# Side-chain recognition between a nanobody and a DUF3081 protein

The target is a DUF3081 domain-containing protein from Pseudoteredinibacter.

Target sequence: MSSPQDRRRILLAAGLIQAHGHQQDGVYHLDQVQLDKGPDGYQICLHYNGVNLNLGFHHTLNSDAANRRELEAFYDRLDRIIKNYS

Starting nanobody, numbered sequentially along the chain: DVQLVESGGGLVQAGGSLRLSCAASGFTSSDSIDYWGRQAPGKGREWVSGIMGIGLFTAYASSVKGRFTISRDNAKNTLYLQMNNLKPEDTALYYCVKIVFVPDAATGTDYEYTYWGQGTQVTVSS

However plausible they seem, all structures and binding effects described here are computed predictions, not measurements.

## CDR3 beside target Arg8

The first variant carries Pro103Tyr in the binder's CDR3 loop, where the proline rests against target Arg8. The substitution is predicted to stabilize the complex. The tyrosine only grazes Arg8, so the contacts do not explain the gain. This variant becomes the template, the best design so far and the one on which further substitutions are made.

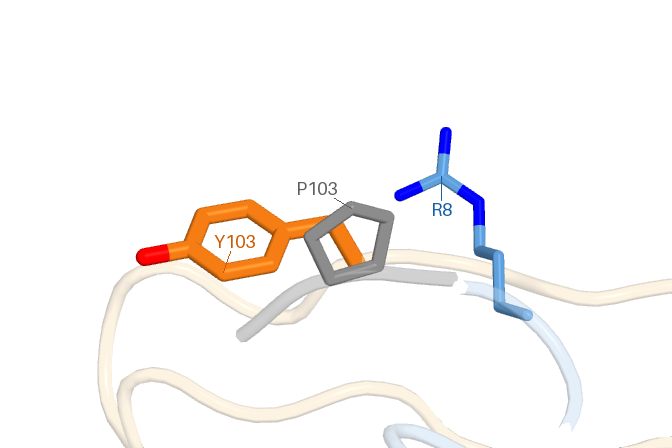
Pro103Tyr beside target Arg8, with the old side chain in gray, the new one in orange and target residues in blue. Here and below, any dashes link polar atoms that lie close in one sampled model; only those that persist from model to model count as bonds in the text.

## Around target Phe57 and its neighbors

Tyr35Glu and Gly50Val come together. In the template, Tyr35 leans on target His58 and Gly50 just reaches target Phe57. Predicted binding is greatly reduced, and the variant cannot be placed reliably on the target. Trading a ring for a charge, adding bulk at the glycine, or both could be responsible.

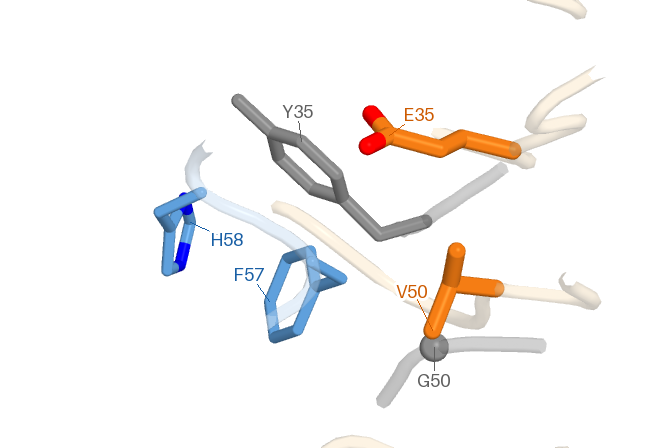
Tyr35Glu and Gly50Val with target Phe57 and His58.

In CDR2, Gly55Asn is paired with Phe57Val. The glycine has no persistent partner, while the binder's Phe57 lies against target Lys37 and Ile44. The pair is predicted to destabilize the complex severely. No dependable binding geometry emerges; valine may be too small to cover the surface under the ring, although the asparagine could also contribute.

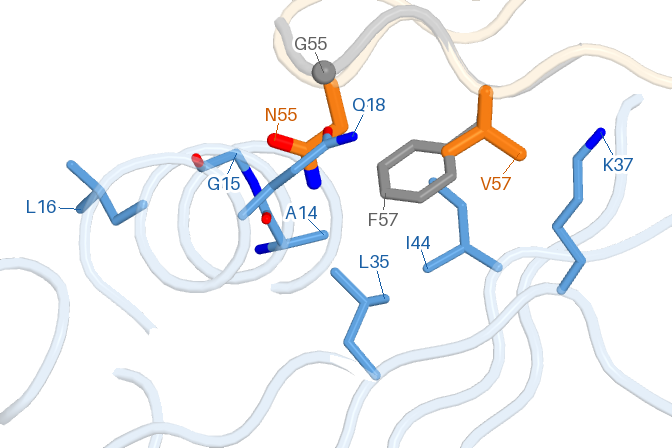
Binder Phe57Val and Gly55Asn, laid onto the template's pose, near target Gly15, Gln18, Leu35, Lys37 and Ile44.

Ile54Thr and Ile99Ala replace two binder isoleucines, the first brushing target Gly15 and the second resting on target His59. Together they are expected to reduce affinity. Thr54 holds no lasting contact and Ala99 scarcely reaches His59, which suggests a loss of nonpolar packing at one or both sites.

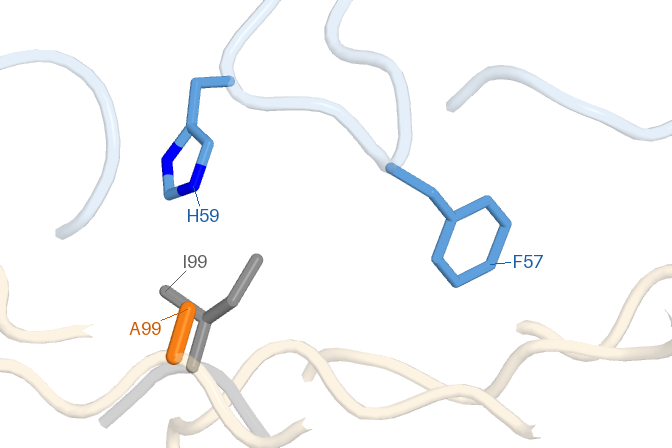
Ile99Ala with target Phe57 and His59.

Another variant combines Gly50Ser with Met52Asp. Binder Gly50 skims target Phe57, and Met52 lies among target Leu11, Ile44, Leu55, Gly56 and Phe57. The combination is predicted to be very harmful, leaving the binder's position uncertain. Burying a carboxylate among such nonpolar neighbors is probably costly, but its effect cannot be separated from that of the serine.

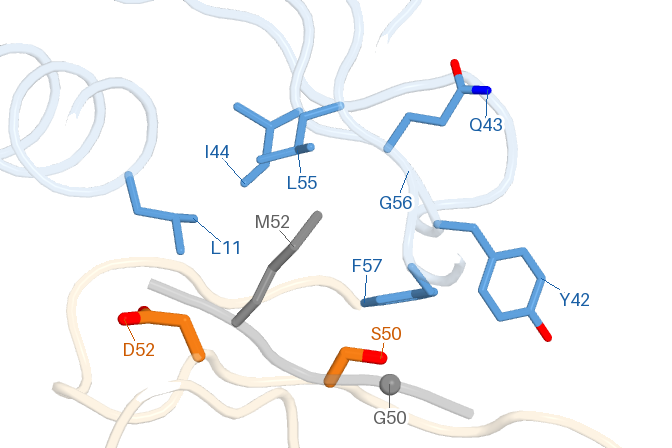
Met52Asp and Gly50Ser among target residues including Leu11, Ile44, Leu55 and Phe57.

Ile33Tyr and Ile99Leu alter CDR1 and CDR3, where Ile33 meets target Leu11 and Phe57 and Ile99 meets target His59. A large reduction in affinity is expected. There is no trustworthy model of the new contacts, though one possibility is that tyrosine is too large for the space the isoleucine fills.

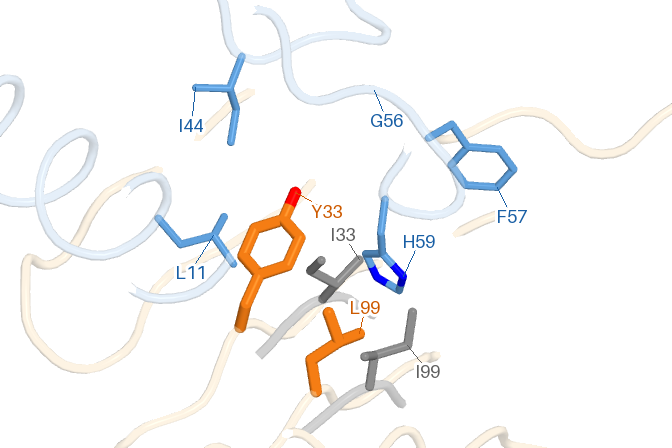
Ile33Tyr and Ile99Leu with target Leu11, Ile44, Gly56, Phe57 and His59.

Met52Val, made alone, replaces the methionine that spans target Leu11, Ile44 and Leu55 through Phe57. It is predicted to destabilize the complex greatly. Valine retains only Leu11 and Phe57, and binder Asp31 also parts from target Leu12. Hydrophobicity alone seems insufficient here: the site apparently needs the reach of a long, flexible side chain.

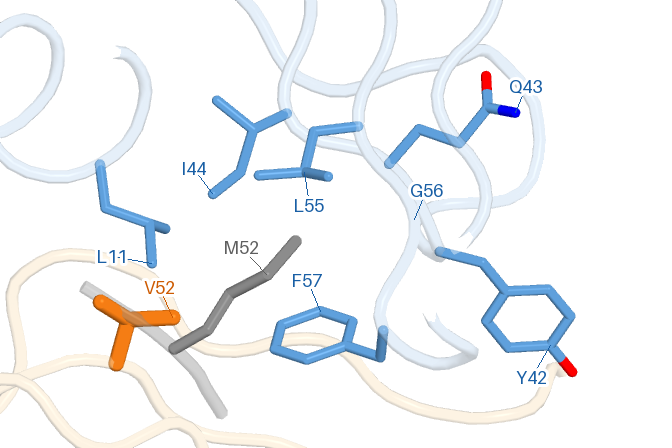
Met52Val among target residues including Leu11, Ile44, Gly56 and Phe57.

Thr58Ile changes a binder residue that forms a backbone hydrogen bond with target Lys37. Predicted binding is reduced. Ile58 has no consistent target contact, and binder Asp31 again loses target Leu12. A side chain can influence a backbone bond indirectly, and isoleucine may do so by shifting this stretch of CDR2.

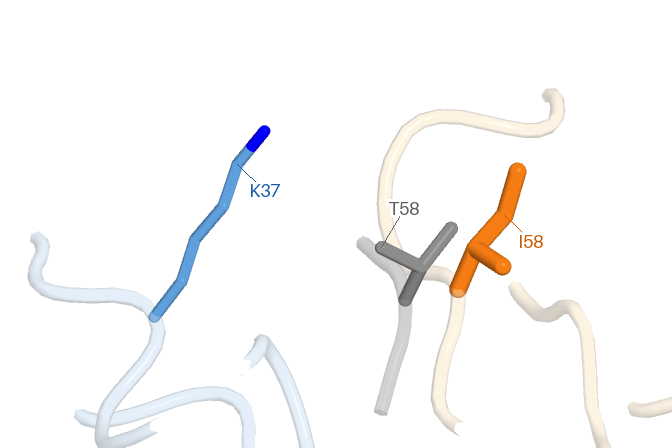
Thr58Ile beside target Lys37.

Met52Val returns alongside Gly55Leu, joining a change in the nonpolar cluster around target Leu11, Ile44 and Phe57 to one at a glycine with no regular partner. This variant is expected to reduce affinity sharply, and its placement is unresolved. Added hydrophobic bulk at binder position 55 apparently cannot make up for the missing methionine.

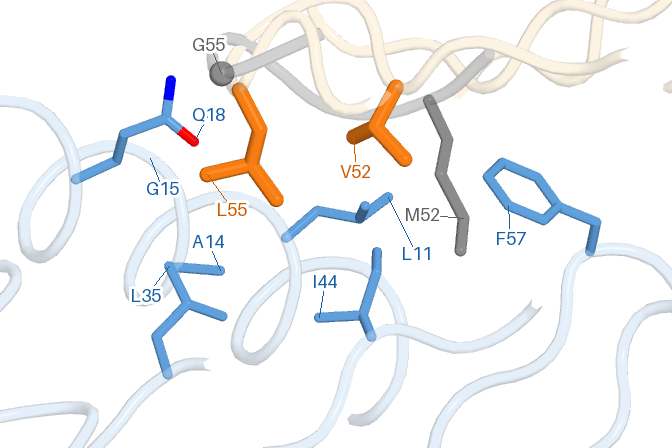
Met52Val and Gly55Leu with target residues including Leu11, Gly15, Gln18, Ile44 and Phe57.

## The periphery and target residues 57 to 59

Tyr113Phe removes a hydroxyl from a CDR3 residue that makes no sustained contact with the target. The substitution is predicted to be harmful. Phenylalanine makes none either, so the contacts offer no explanation; the hydroxyl might help organize the binder itself.

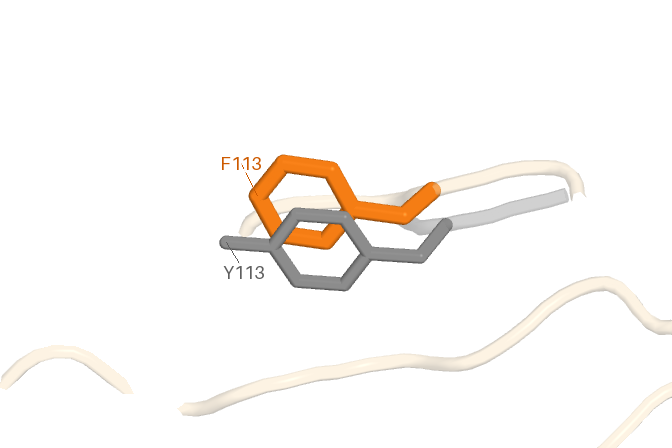
Tyr113Phe, with no target residue near enough to be drawn.

Gly50Leu adds a side chain where the binder's glycine lightly touches target Phe57. Predicted binding falls steeply, and no reliable arrangement of the partners is found. Since this is the only substitution, the loss belongs to position 50, where there is probably too little room for leucine.

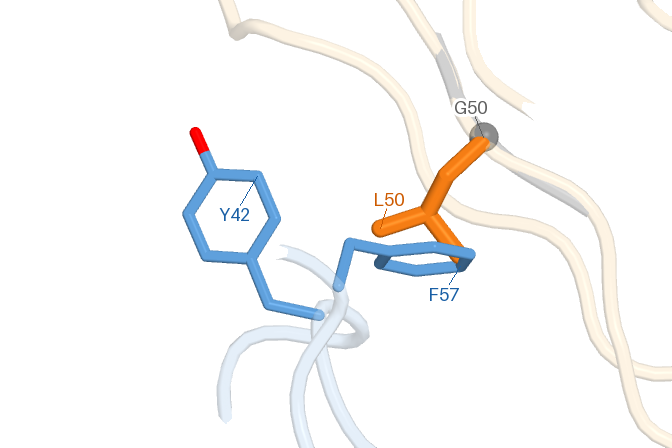
Gly50Leu, laid onto the template's pose, with target Tyr42 and Phe57.

Asp31Glu and Tyr35Leu both lie in CDR1. Asp31 forms a salt bridge with target Arg8 and touches target Leu12, while Tyr35 sits against target His58. The pair is predicted to be strongly destabilizing, and the new contacts cannot be assigned with confidence. The longer acid may misplace its charge, or leucine may be a poor stand-in for the ring.

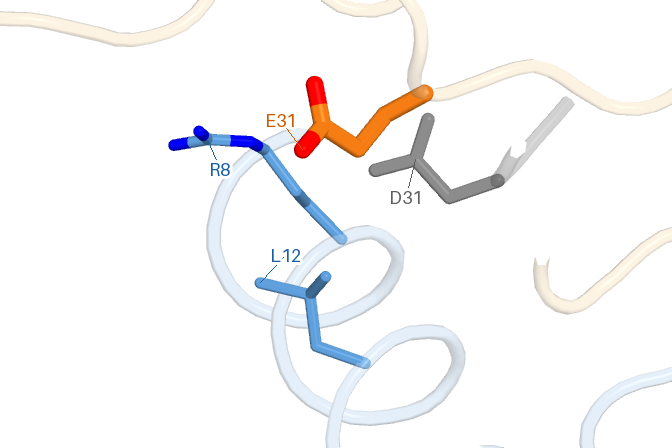
Asp31Glu with target Arg8 and Leu12.

Gly50Val now appears alone, at the glycine bordering target Phe57. It is expected to reduce affinity greatly. Valine does press against Phe57, and binder Ile54 gains target Leu16. However, binder Trp47 loses target His58, Met52 loses target Phe57, and Ala59 loses target Tyr42. The valine seems to act as a wedge, a reading consistent with the poor predictions for every variant that replaces this glycine.

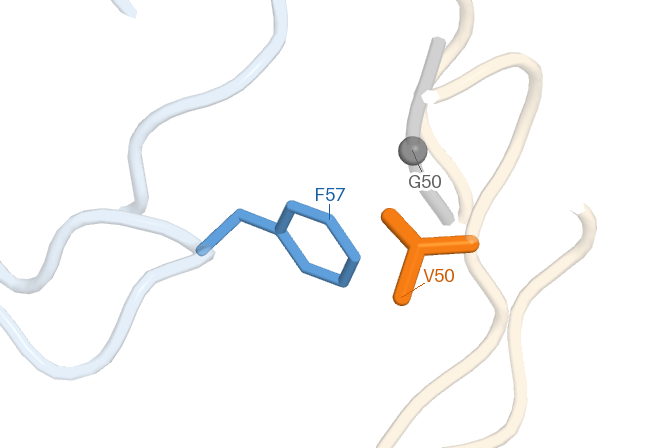
Gly50Val beside target Phe57.

Ile99Leu, also alone, exchanges the binder residue on target His59 for its isomer. Predicted binding is reduced. Leucine still lies against His59, so no lost partner accounts for the result, though isoleucine's branching may fit the surface or support the loop better. The loss is smaller than when Ile33Tyr accompanies it, implying that the tyrosine adds harm in that pair.

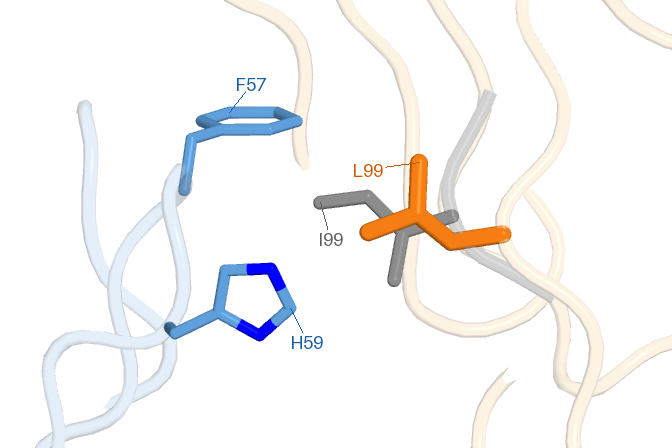
Ile99Leu with target Phe57 and His59.

## The target's N-terminal helix and the Tyr42 loop

Ile54Pro is combined with Phe101Tyr. Binder Ile54 makes glancing contact with target Gly15, and Phe101 lies along target Pro4, Arg7, Arg8 and Leu11. The pair is expected to enhance affinity. Pro54 settles against target Leu12, while Tyr101 keeps the same partners as phenylalanine. Proline may stiffen CDR2 in a useful shape, and a hydroxyl may suit the arginine-rich surroundings, but neither substitution can be credited alone. Both join Tyr103 in the new template.

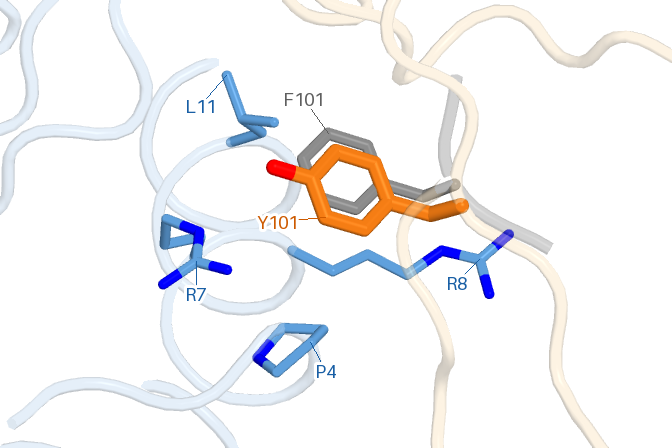
Phe101Tyr with target Pro4, Arg7, Arg8 and Leu11.

Tyr101His changes the ring that covers target Pro4, Arg7, Arg8 and Leu11. This is predicted to be very harmful. Histidine retains only Arg8. The binder also loses the Asp31 salt bridge to target Arg8, the Pro54 contact with target Leu12, and a backbone hydrogen bond that the template's Gly55 now makes to target Gln18, although Met52 gains target Leu55. The smaller, more polar ring probably seats the helix less well.

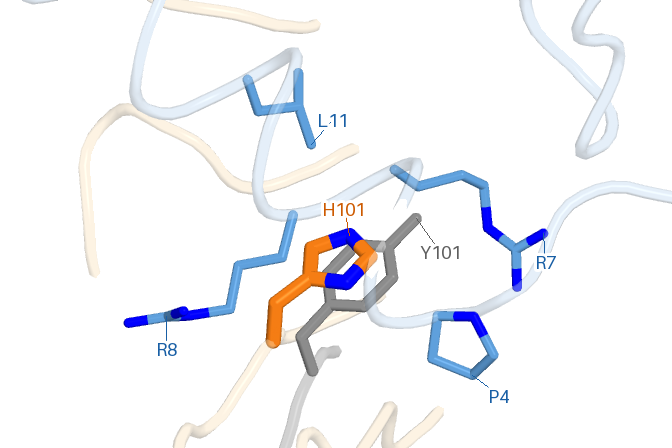
Tyr101His against target Pro4, Arg7, Arg8 and Leu11.

Asp31Val comes with Thr114Glu. Binder Asp31 touches target Arg8 and Leu12 and pairs with the arginine's charge; Thr114 just reaches target His59. The variant is predicted to destabilize the complex. Val31 keeps both neighbors and adds target Leu11 but cannot form the salt bridge, while Glu114 remains marginal.

Elsewhere, binder Pro54 moves from target Leu12 to Gly15, Met52 gains target Gln43, and Leu56 gains target Gln18. The hydrogen bond from binder Gly55 and the packing of Glu112 against target His59 disappear. Extra nonpolar contact may not repay the lost charge pair, though either substitution could be at fault.

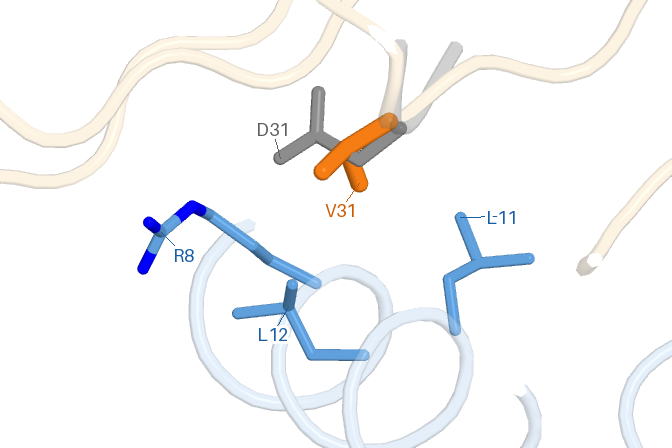
Asp31Val with target Arg8, Leu11 and Leu12.

Ile33Ser and Ala59Met change two binder residues that flank target Phe57, with Ile33 also touching target Leu11 and Ala59 touching target Tyr42. Predicted binding is much reduced. Ser33 hardly reaches its partners, whereas Met59 spreads over target Gly41 through Ile44 as well as Phe57, and binder Tyr35 also gains that ring. Binder Asp31 loses target Leu12, and the backbone hydrogen bonds from Gly55 to target Gln18 and Tyr60 to target Tyr42 break. Serine may leave a gap, or methionine may push the surfaces out of register despite its wider contact.

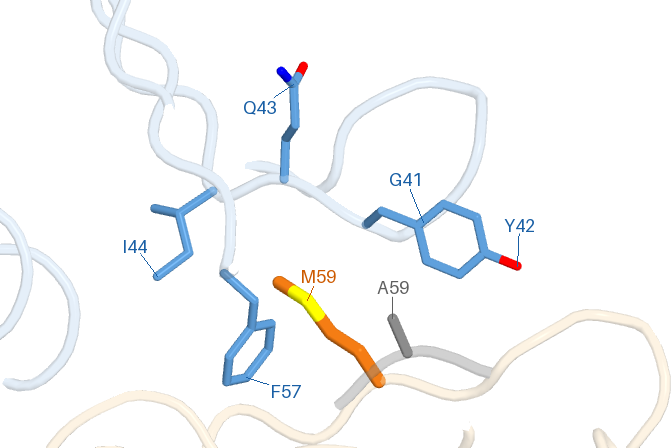
Ala59Met with target Gly41, Tyr42, Gln43, Ile44 and Phe57.

Tyr101Pro replaces the binder's aromatic side chain on target Pro4, Arg7, Arg8 and Leu11. A large loss of affinity is expected. Proline touches only Arg8, and the binder loses the Asp31 salt bridge along with the packing of Pro54 on target Leu12 and Glu112 on target His59. The resemblance to histidine suggests that covering this helix takes a large ring, though proline may also distort CDR3.

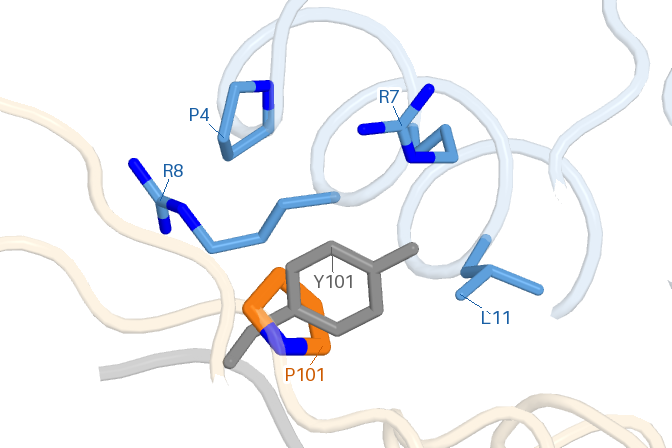
Tyr101Pro beside target Pro4, Arg7, Arg8 and Leu11.

## The interface as a whole

The best design overall carries Ile54Pro, Phe101Tyr and Pro103Tyr. Its predicted binding is greatly improved over the starting nanobody, and its interface is modelled with moderate confidence.

Final sequence: DVQLVESGGGLVQAGGSLRLSCAASGFTSSDSIDYWGRQAPGKGREWVSGIMGPGLFTAYASSVKGRFTISRDNAKNTLYLQMNNLKPEDTALYYCVKIVYVYDAATGTDYEYTYWGQGTQVTVSS

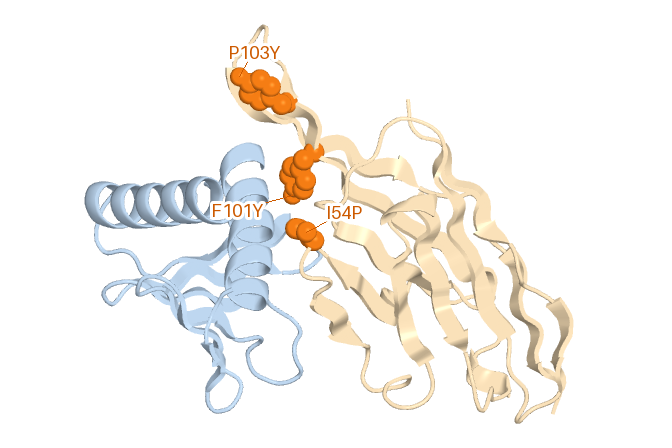
The final complex, with the target in pale blue, the binder in pale orange and the side chains of Pro54, Tyr101 and Tyr103 as orange spheres.

The predictions favor a binder that closely fits the nonpolar surface formed by target Leu11, Ile44 and Phe57. The clearest preferences are for a long, flexible methionine at binder position 52, glycine at 50, and tyrosine or phenylalanine at 101 against the helix. Isoleucine is preferred at 99, threonine at 58, and tyrosine at 103 and 113, although contacts do not explain the last two. Proline at 54 is favored in company with Tyr101.

Binder Ile33, Tyr35, Phe57 and Ala59 extend the modelled packing, and Asp31 pairs with target Arg8. The predictions support keeping them, though only through paired substitutions. The binder's Trp47, its Tyr60 backbone bond, and the salt bridges from Asp110 and Glu112 to target Arg8 and Arg7, respectively, also belong to the interface but are never varied.

The predictions disfavor bulk at binder position 50, a short side chain at 52, and histidine or proline at 101. They also warn against substitutions that win a local contact at the expense of the surrounding packing, salt bridges and backbone hydrogen bonds.